# A minibinder for a Flavobacteriales 4'-phosphopantetheinyl transferase domain

The surface this binder covers combines basic patches, a helical face where arginines flank hydrophobic side chains, and an exposed stretch of backbone. It belongs to a 4'-phosphopantetheinyl transferase domain-containing protein from Flavobacteriales. The 73-residue minibinder meets it mainly with its first two helices and the adjoining loops.

Target sequence: MSTMKHHKTIGLAVRQVNLDEVGSEAIVKIVSHHYPRRDLHHLSSGKIAELYAVIQCVSDLLREDNWHLHHTQSGAPLLFENGHRSVLSISISHTIDKIEEGGIAYAAVILSREVKKIGVDIVLKADLRIKRVAHRVMRDQEIETGRLAEVWACKEAMYKALGPLLDFKKDLTVDFDSENEDLAQGSGYNWKIYREEKIVVALGPF

Starting binder: MIEFDVNNQDDVDRVLDIVREEFSDEDMSDDVLLAFLEVKSVSDSPVRGSKSFRSAFQVLVDEAQEILERRAE

Predicted starting complex, target first:
């Protein structure tokens, strides 16, 4: 009897929010409901937009609205469903693309029932800041791919999933699959790359 | 001096906002920029308690305190 079935799923949601949408009392009320322990009056409109984008991602994945997010002392997100600690593992990432008179907040959220240590990262394709610091955190082979935003996103996703003792340059290596550009290998696992017009998302492990 | 608690997500987010609002990318040193990118990417994750993260956060706190002191004068 050696037949075994494994169904490992990591659900991904990606959302964006225009910063000029978050000036309303209704949006602040929604954010307060899902982040009841955050002190919103000290947060920028950009941060509120990011939190709202996260809320939309979680709503897509759960299909219900009786949930809350907190953080552990070490910073890990904690999902509560119907007043109870969820059995789902969660990873959250968000960023802002500032545009002249406003901006767009992006969020990516992953959930898994089966995989306990998961990581996601969302990065702007045009983030030139990554190039400035690439030699500090990437090996020459990774830089030579020309896919710096994807290398960075993969390393961040790996770091979130695998823990704080890993060195970005030496331990969190990224090797893109030669036949499937949406896949990378690193740290003994597979990682998926999702792309939209302005953003890339890395998630795993698979 | 204003204190920022690495274990308080609101404080982490406020430090990021202060630094982001004050500097264009070209005005940040590479050390500040790397700290900013690291803290921004992983602040909402279990690695926030790590020595690496705390060191990056302290770089940003020092910068934010200098910014706030300049704004107060």
């Amino acid at each position: 009897m050696s037949t075994m079935k494994h169904h490992k799923t990591i659900g991904l949601a990606v959302r964006q929010v225009n910063l000029d949408e978050v000036g309303s009392e209704a949006i602040v009320k929604i954010v307060s409901h899902h982040y009841p322990r955050r002190d919103l009056h000290h947060l920028s409109s950009g941060k509120i937009a990011e939190l709202y984008a996260v809320i939309q991602c979680v709503s897509d994945l759960l299909r219900e609205d009786n949930w809350h997010l907190h953080h552990t002392q070490s910073g890990a997100p904690l999902l509560f469903e119907n007043g109870h600690r969820s059995v789902l593992s969660i990873s959250i990432s968000h960023t802002i693309d500032k545009i002249e008179e406003g901006g767009i907040a992006y969020a990516a959220v992953i959930l898994s029932r089966e995989v306990k240590k998961i990581g996601v990262d969302i990065v702007l394709k045009a983030d030139l800041r990554i190039k400035r610091v690439a030699h500090r955190v990437m090996r020459d082979q990774e830089i030579e791919t020309g896919r710096l935003a994807e290398v960075w996103a993969c390393k961040e996703a790996m770091y979130k999933a695998l823990g704080p003792l890993l060195d970005f340059k030496k331990d969190l290596t990224v090797d893109f699959d030669s036949e499937n550009e949406d896949l990378a290998q690193g740290s003994g696992y597979n990682w998926k790359i999702y792309r939209e017009e302005k953003i890339v998302v890395a998630l795993g492990p698979f | 001096m204003i204190e920022f608690d690495v274990n308080n997500q609101d404080d982490v987010d406020r430090v990021l906002d202060i630094v982001r609002e004050e500097f264009s990318d070209e005005d940040m040193s590479d050390d500040v920029l790397l700290a900013f990118l690291e803290v921004k990417s992983v602040s909402d994750s279990p690695v926030r308690g790590s020595k690496s993260f705390r060191s990056a956060f302290q770089v940003l706190v020092d910068e934010a305190q200098e910014i706030l002191e300049r704004r107060a004068e």

The binder's first helix lies against target Arg38 and Lys47, its second runs from target Arg132 toward Lys160, and the following loop passes target Ser74 and Gly75. All structures and binding effects here are computed, and none has been tested at the bench. Each design is made from the running best and compared with it.

## The second helix and its flanking loops

With Glu26→Gln + Ser45→Ala, predicted binding is essentially unchanged. Binder residue 26 only grazes target Arg132 in either form. Alanine at 45 keeps serine's backbone hydrogen bond to target Gly75 and its packing against Lys160, which suggests the hydroxyl contributes little. The starting design remains the running best.

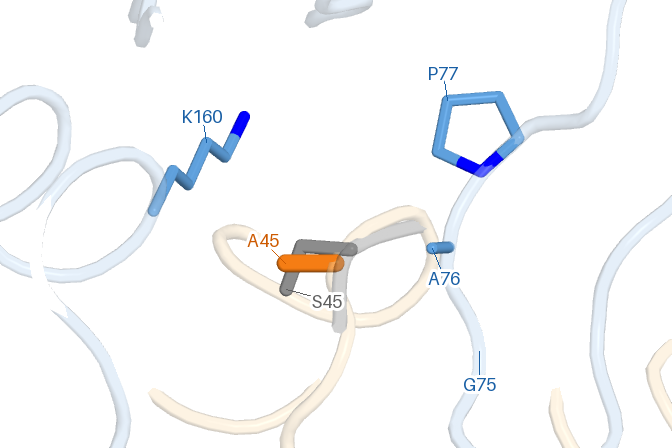
Ser45→Ala beside target Gly75, Ala76 and Lys160, with the old side chain gray, the new one orange and target residues blue. Throughout, dashed lines are the polar contacts of just the one model drawn; only those that persist from model to model count as bonds in the text.

Met28→Trp + Leu33→Ile improves predicted binding. In the loop before the second helix, tryptophan keeps the backbone hydrogen bond to target Arg132 and adds packing against Arg129. Isoleucine, within the helix, meets target Arg129, Arg132 and Val133 as leucine does. Nearby, binder Asp30 gains contact with target Val133, and binder Leu37 with target Ile130. A closer local fit may explain the gain, though neither mutation can be credited alone. Both are carried forward.

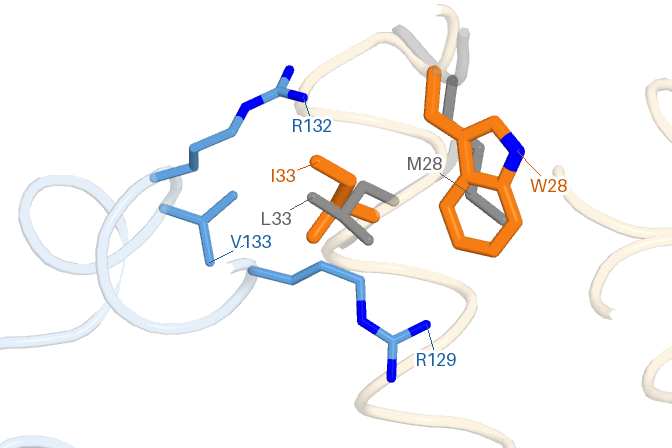
Met28→Trp + Leu33→Ile against target Arg129, Arg132 and Val133.

Asp30→Glu + Ser41→Gln reduces predicted binding and is set aside. Both mutations lengthen a side chain on the second helix. Residue 30 shifts its salt bridge from target Arg132 to Arg136, while residue 41 trades its hydrogen bonds with target Glu156 and Lys160 for one with Ser93. Binder Ser45 also loses its backbone bond to target Gly75. The longer residues seem to reach new partners at the expense of the existing fit.

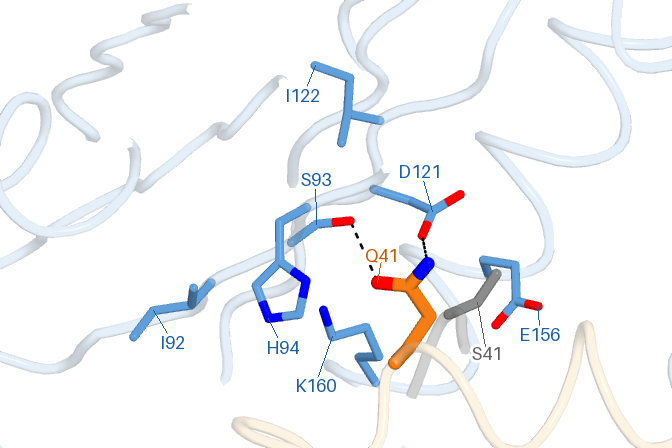
Ser41→Gln among target Ser93, Asp121, Glu156 and Lys160.

For Asp30→Ser + Phe36→Leu, predicted binding is reduced, so the running best stands. Serine replaces the salt bridge to target Arg132 with a hydrogen bond to Arg136. Farther along the helix, leucine hardly reaches target Arg129, where the phenylalanine ring rests. Either loss could be responsible, although both replacements of Asp30 give up the same salt bridge.

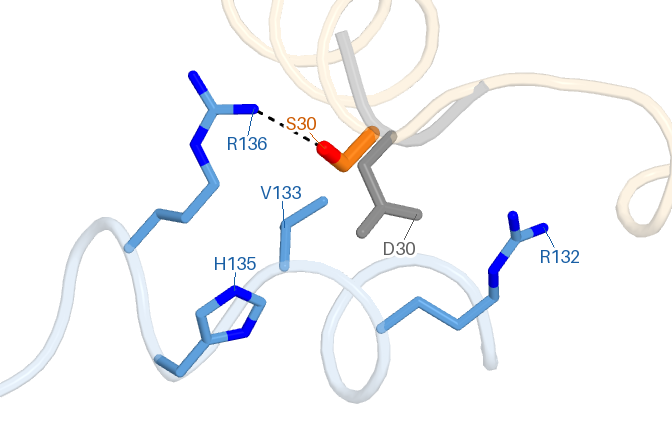
Asp30→Ser near target Arg132, Val133 and Arg136.

Leu37→Val sharply reduces predicted binding and is dropped. From the middle of the second helix, leucine reaches target Arg129, Ile130 and Trp152, whereas valine retains only Trp152. Other binder contacts with target Tyr159 and Lys160 disappear too. Valine is shorter and branches next to the backbone, so it probably underfills this site and alters how the helix sits.

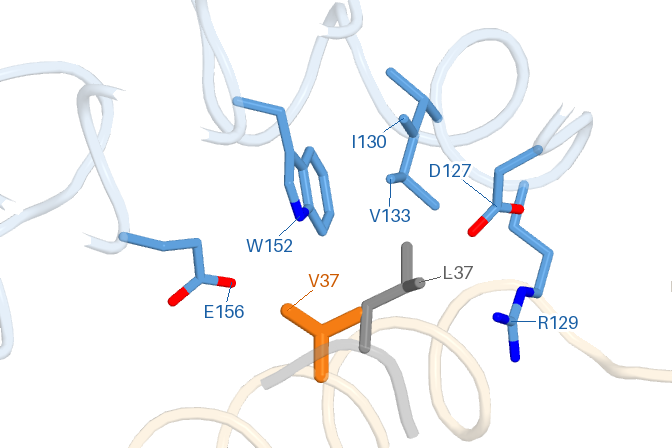
Leu37→Val facing target Arg129, Ile130 and Trp152.

## The first helix at target Arg38

Predicted binding is greatly reduced by Asp10→Trp, and the aspartate stays. Near the start of the first helix, it forms a salt bridge with target Arg38 and a hydrogen bond to the backbone of target Asp39. Tryptophan still lies against both residues but makes neither polar interaction. Bulk appears to be a poor substitute for a well-placed carboxylate.

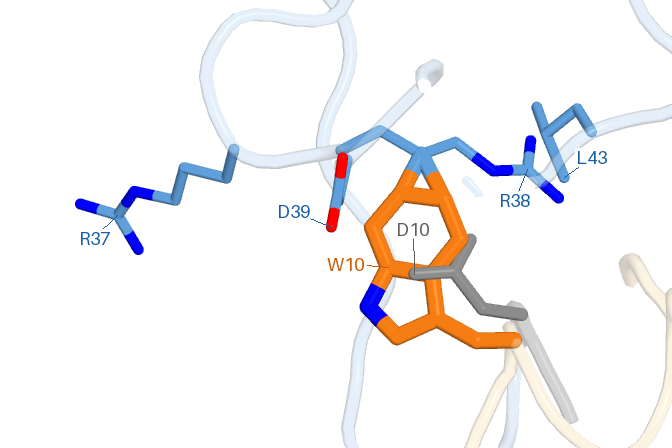
Asp10→Trp beside target Arg38 and Asp39.

## The middle and end of the second helix

Phe36→Ala + Leu37→Ile leaves predicted binding much reduced, and neither is kept. The binder cannot be placed reliably, so its new contacts are unknown. In the running best, these neighbors together cover target Arg129, Ile130 and Trp152. Removing the ring and introducing a β-branched residue could each spoil that packing, and the latter would agree with the valine result.

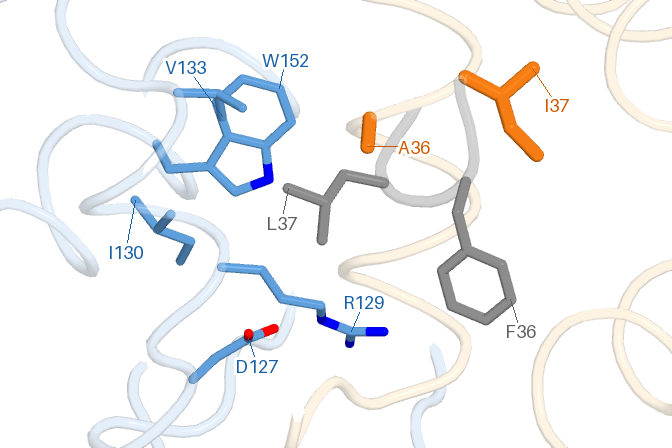
Phe36→Ala + Leu37→Ile, superimposed on the earlier pose, near target Arg129, Ile130 and Trp152.

Lys40→Met strongly reduces predicted binding and is discarded. This variant has no dependable modeled position on the target. Lysine, late in the second helix, only brushes target His94 and Thr95 in the running best, so those contacts do not explain so large an effect. Its hydrogen bond to Thr95 in the starting model at most hints at a role for the amino group.

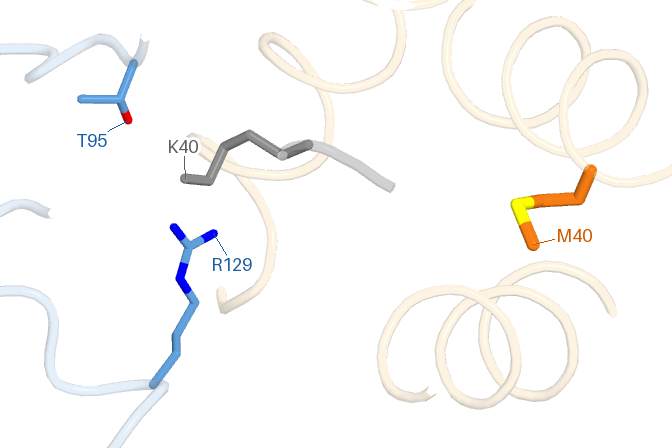
Lys40→Met, superimposed on the earlier pose, with target Thr95 and Arg129.

With Gln9→Ile + Glu38→Met, predicted binding is improved. On the first helix, isoleucine keeps the contact with target Arg38 and adds His71. On the second, glutamate makes only glancing contact with target Trp152, Glu156 and Tyr159, while methionine settles against Tyr159 and Phe168. A flexible nonpolar chain plausibly suits those rings better than an acid near another acid. Binder Leu34 also gains target Val137, although binder Trp28 loses its packing on target Arg129. The two mutations' shares cannot be separated, and both enter the running best.

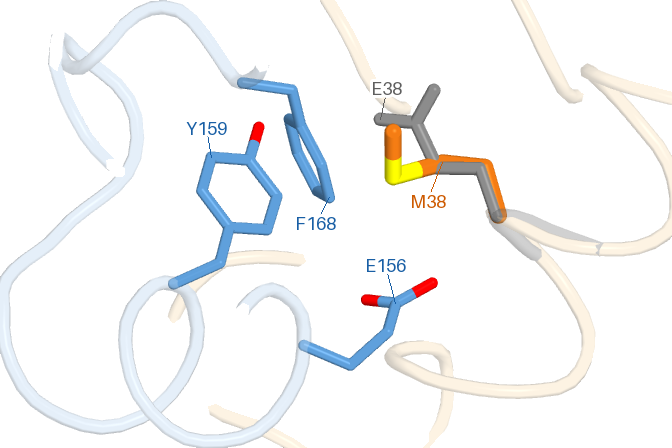
Glu38→Met beside target Glu156, Tyr159 and Phe168.

## Polar contacts along the helices and loops

Asp10→Asn + Ser41→Thr reduces predicted binding and is not retained. Asparagine preserves the hydrogen bond to the backbone of target Asp39 but loses the Arg38 salt bridge, as tryptophan does, again pointing to charge. Threonine hydrogen-bonds to target Glu156 in place of Asp121, and the binder's following loop loses backbone bonds to target Ser74 and Ala76, so position 41 may share the cost.

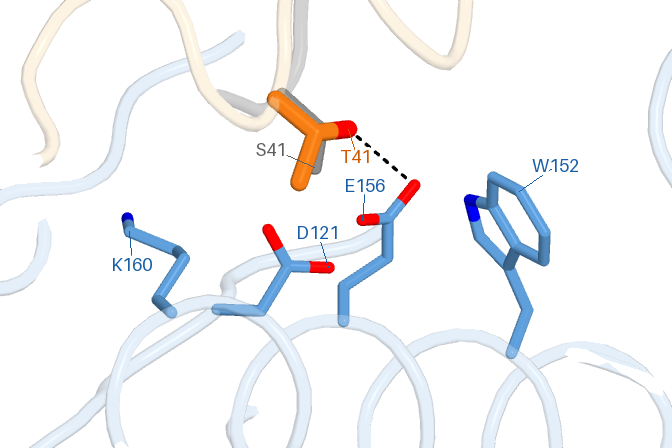
Ser41→Thr among target Asp121, Glu156 and Lys160.

After Trp28→Phe + Arg48→Gln, predicted binding is about the same, and the running best holds. Phenylalanine keeps the backbone hydrogen bond to target Arg132. Glutamine still lies against target Gly75, although its backbone bond to Ser74 is gone. Neither loop position seems to depend on its exact side chain here.

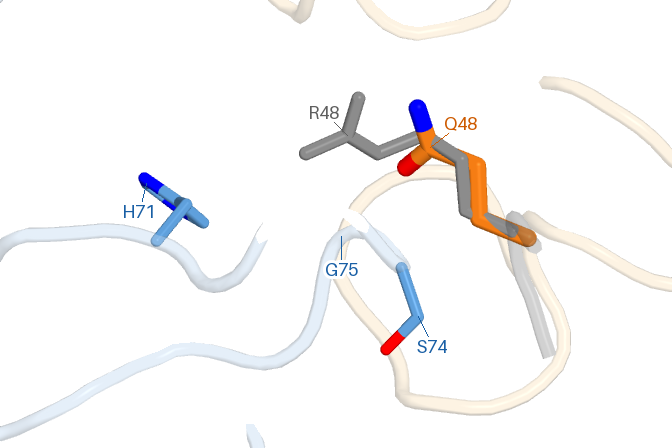
Arg48→Gln near target His71, Ser74 and Gly75.

Asp31→Asn makes no appreciable difference to predicted binding and is not adopted. Early in the second helix, the salt bridge to target Arg136 becomes a hydrogen bond to the same residue. A neutral polar partner apparently suffices, so a modeled salt bridge does not always mean the charge is needed.

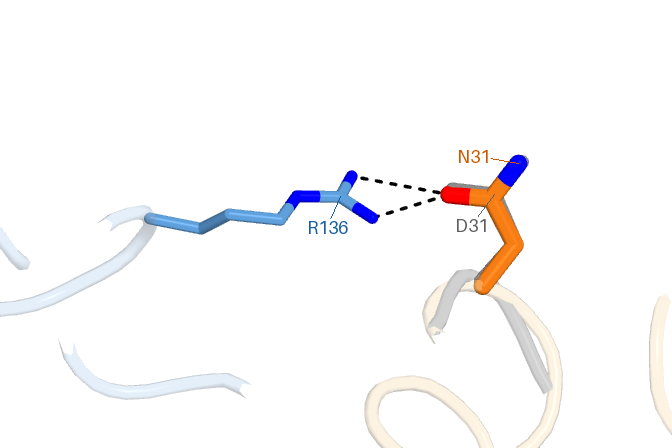
Asp31→Asn opposite target Arg136.

With Asp13→Asn, predicted binding is severely reduced, and the aspartate is kept. From the first helix it bridges target Arg38 and Lys47, whereas asparagine scarcely contacts either. Binder Asp10 also loses its packing and its hydrogen bond to target Asp39. Since the two side chains are nearly the same size, the missing charge is the likely cause.

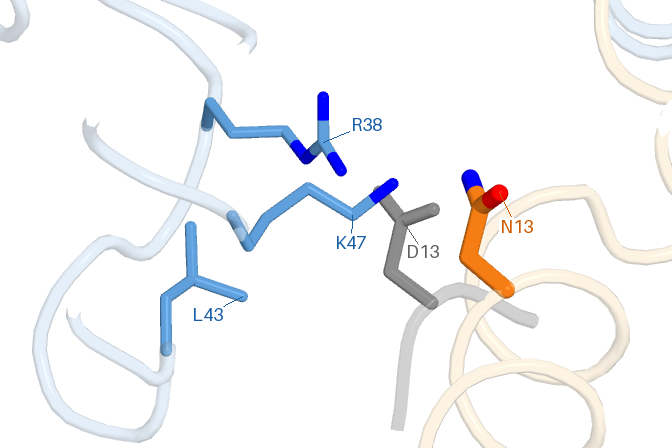
Asp13→Asn with target Arg38, Leu43 and Lys47.

Pro46→Ser improves predicted binding and joins the running best. In the loop after the second helix, proline rests against target Ala76, while serine only skims Ser74, Gly75, Ala76 and Lys160. Binder Ser45 also loses a backbone bond to target Ala76. The contacts do not account for the gain. Removing proline's ring might let the loop relax, but that is conjecture.

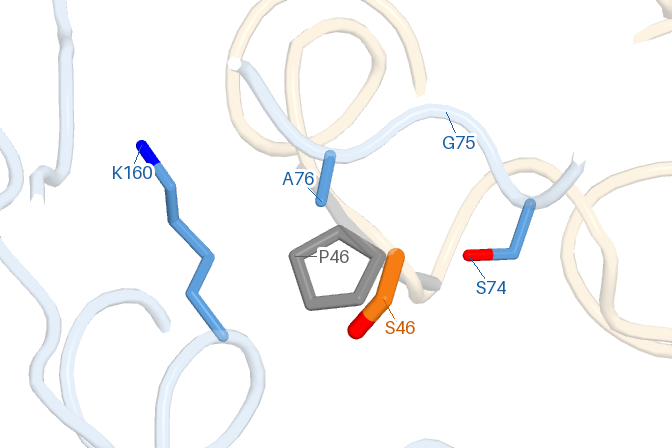
Pro46→Ser beside target Ser74, Gly75, Ala76 and Lys160.

Asp13→Lys brings a large reduction in predicted binding and is rejected. The salt bridges to target Arg38 and Lys47 give way to a positive charge close to Arg38, and binder Asp10 loses its own bridge to that arginine. Together with the asparagine result, this argues that the site favors an acid.

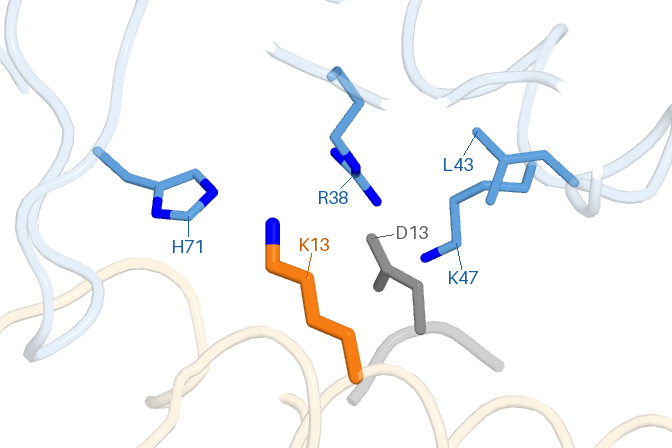
Asp13→Lys near target Arg38, Lys47 and His71.

## The interface as a whole

The best design carries Gln9→Ile + Met28→Trp + Leu33→Ile + Glu38→Met + Pro46→Ser. Its predicted binding is greatly improved over the start, and its interface is modeled with confidence.

Final binder: MIEFDVNNIDDVDRVLDIVREEFSDEDWSDDVILAFLMVKSVSDSSVRGSKSFRSAFQVLVDEAQEILERRAE

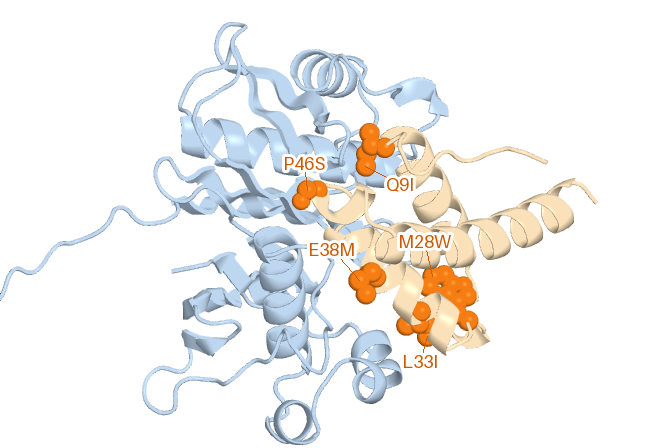
The final complex, with the target pale blue, the binder pale orange and side chains that differ from the start as orange spheres.

The predictions most clearly favor aspartates at binder positions 10 and 13, facing the target's Arg38 and Lys47 patch, and leucine at 37 against target Arg129, Ile130 and Trp152. They also prefer lysine to methionine at 40 and serine to proline at 46, for less evident reasons.

Paired mutations give more tentative support to nonpolar packing from binder Ile9, Ile33, Phe36 and Met38, an aromatic residue at 28, aspartate at 30 for target Arg132, and a small serine at 41 beside target Asp121 and Glu156. Binder positions 26, 31, 45 and 48 tolerate the substitutions tried. The changes to avoid, on these predictions, are removing the negative charge at 10 or 13, shortening Leu37, replacing Lys40 with methionine and, less certainly, enlarging Ser41.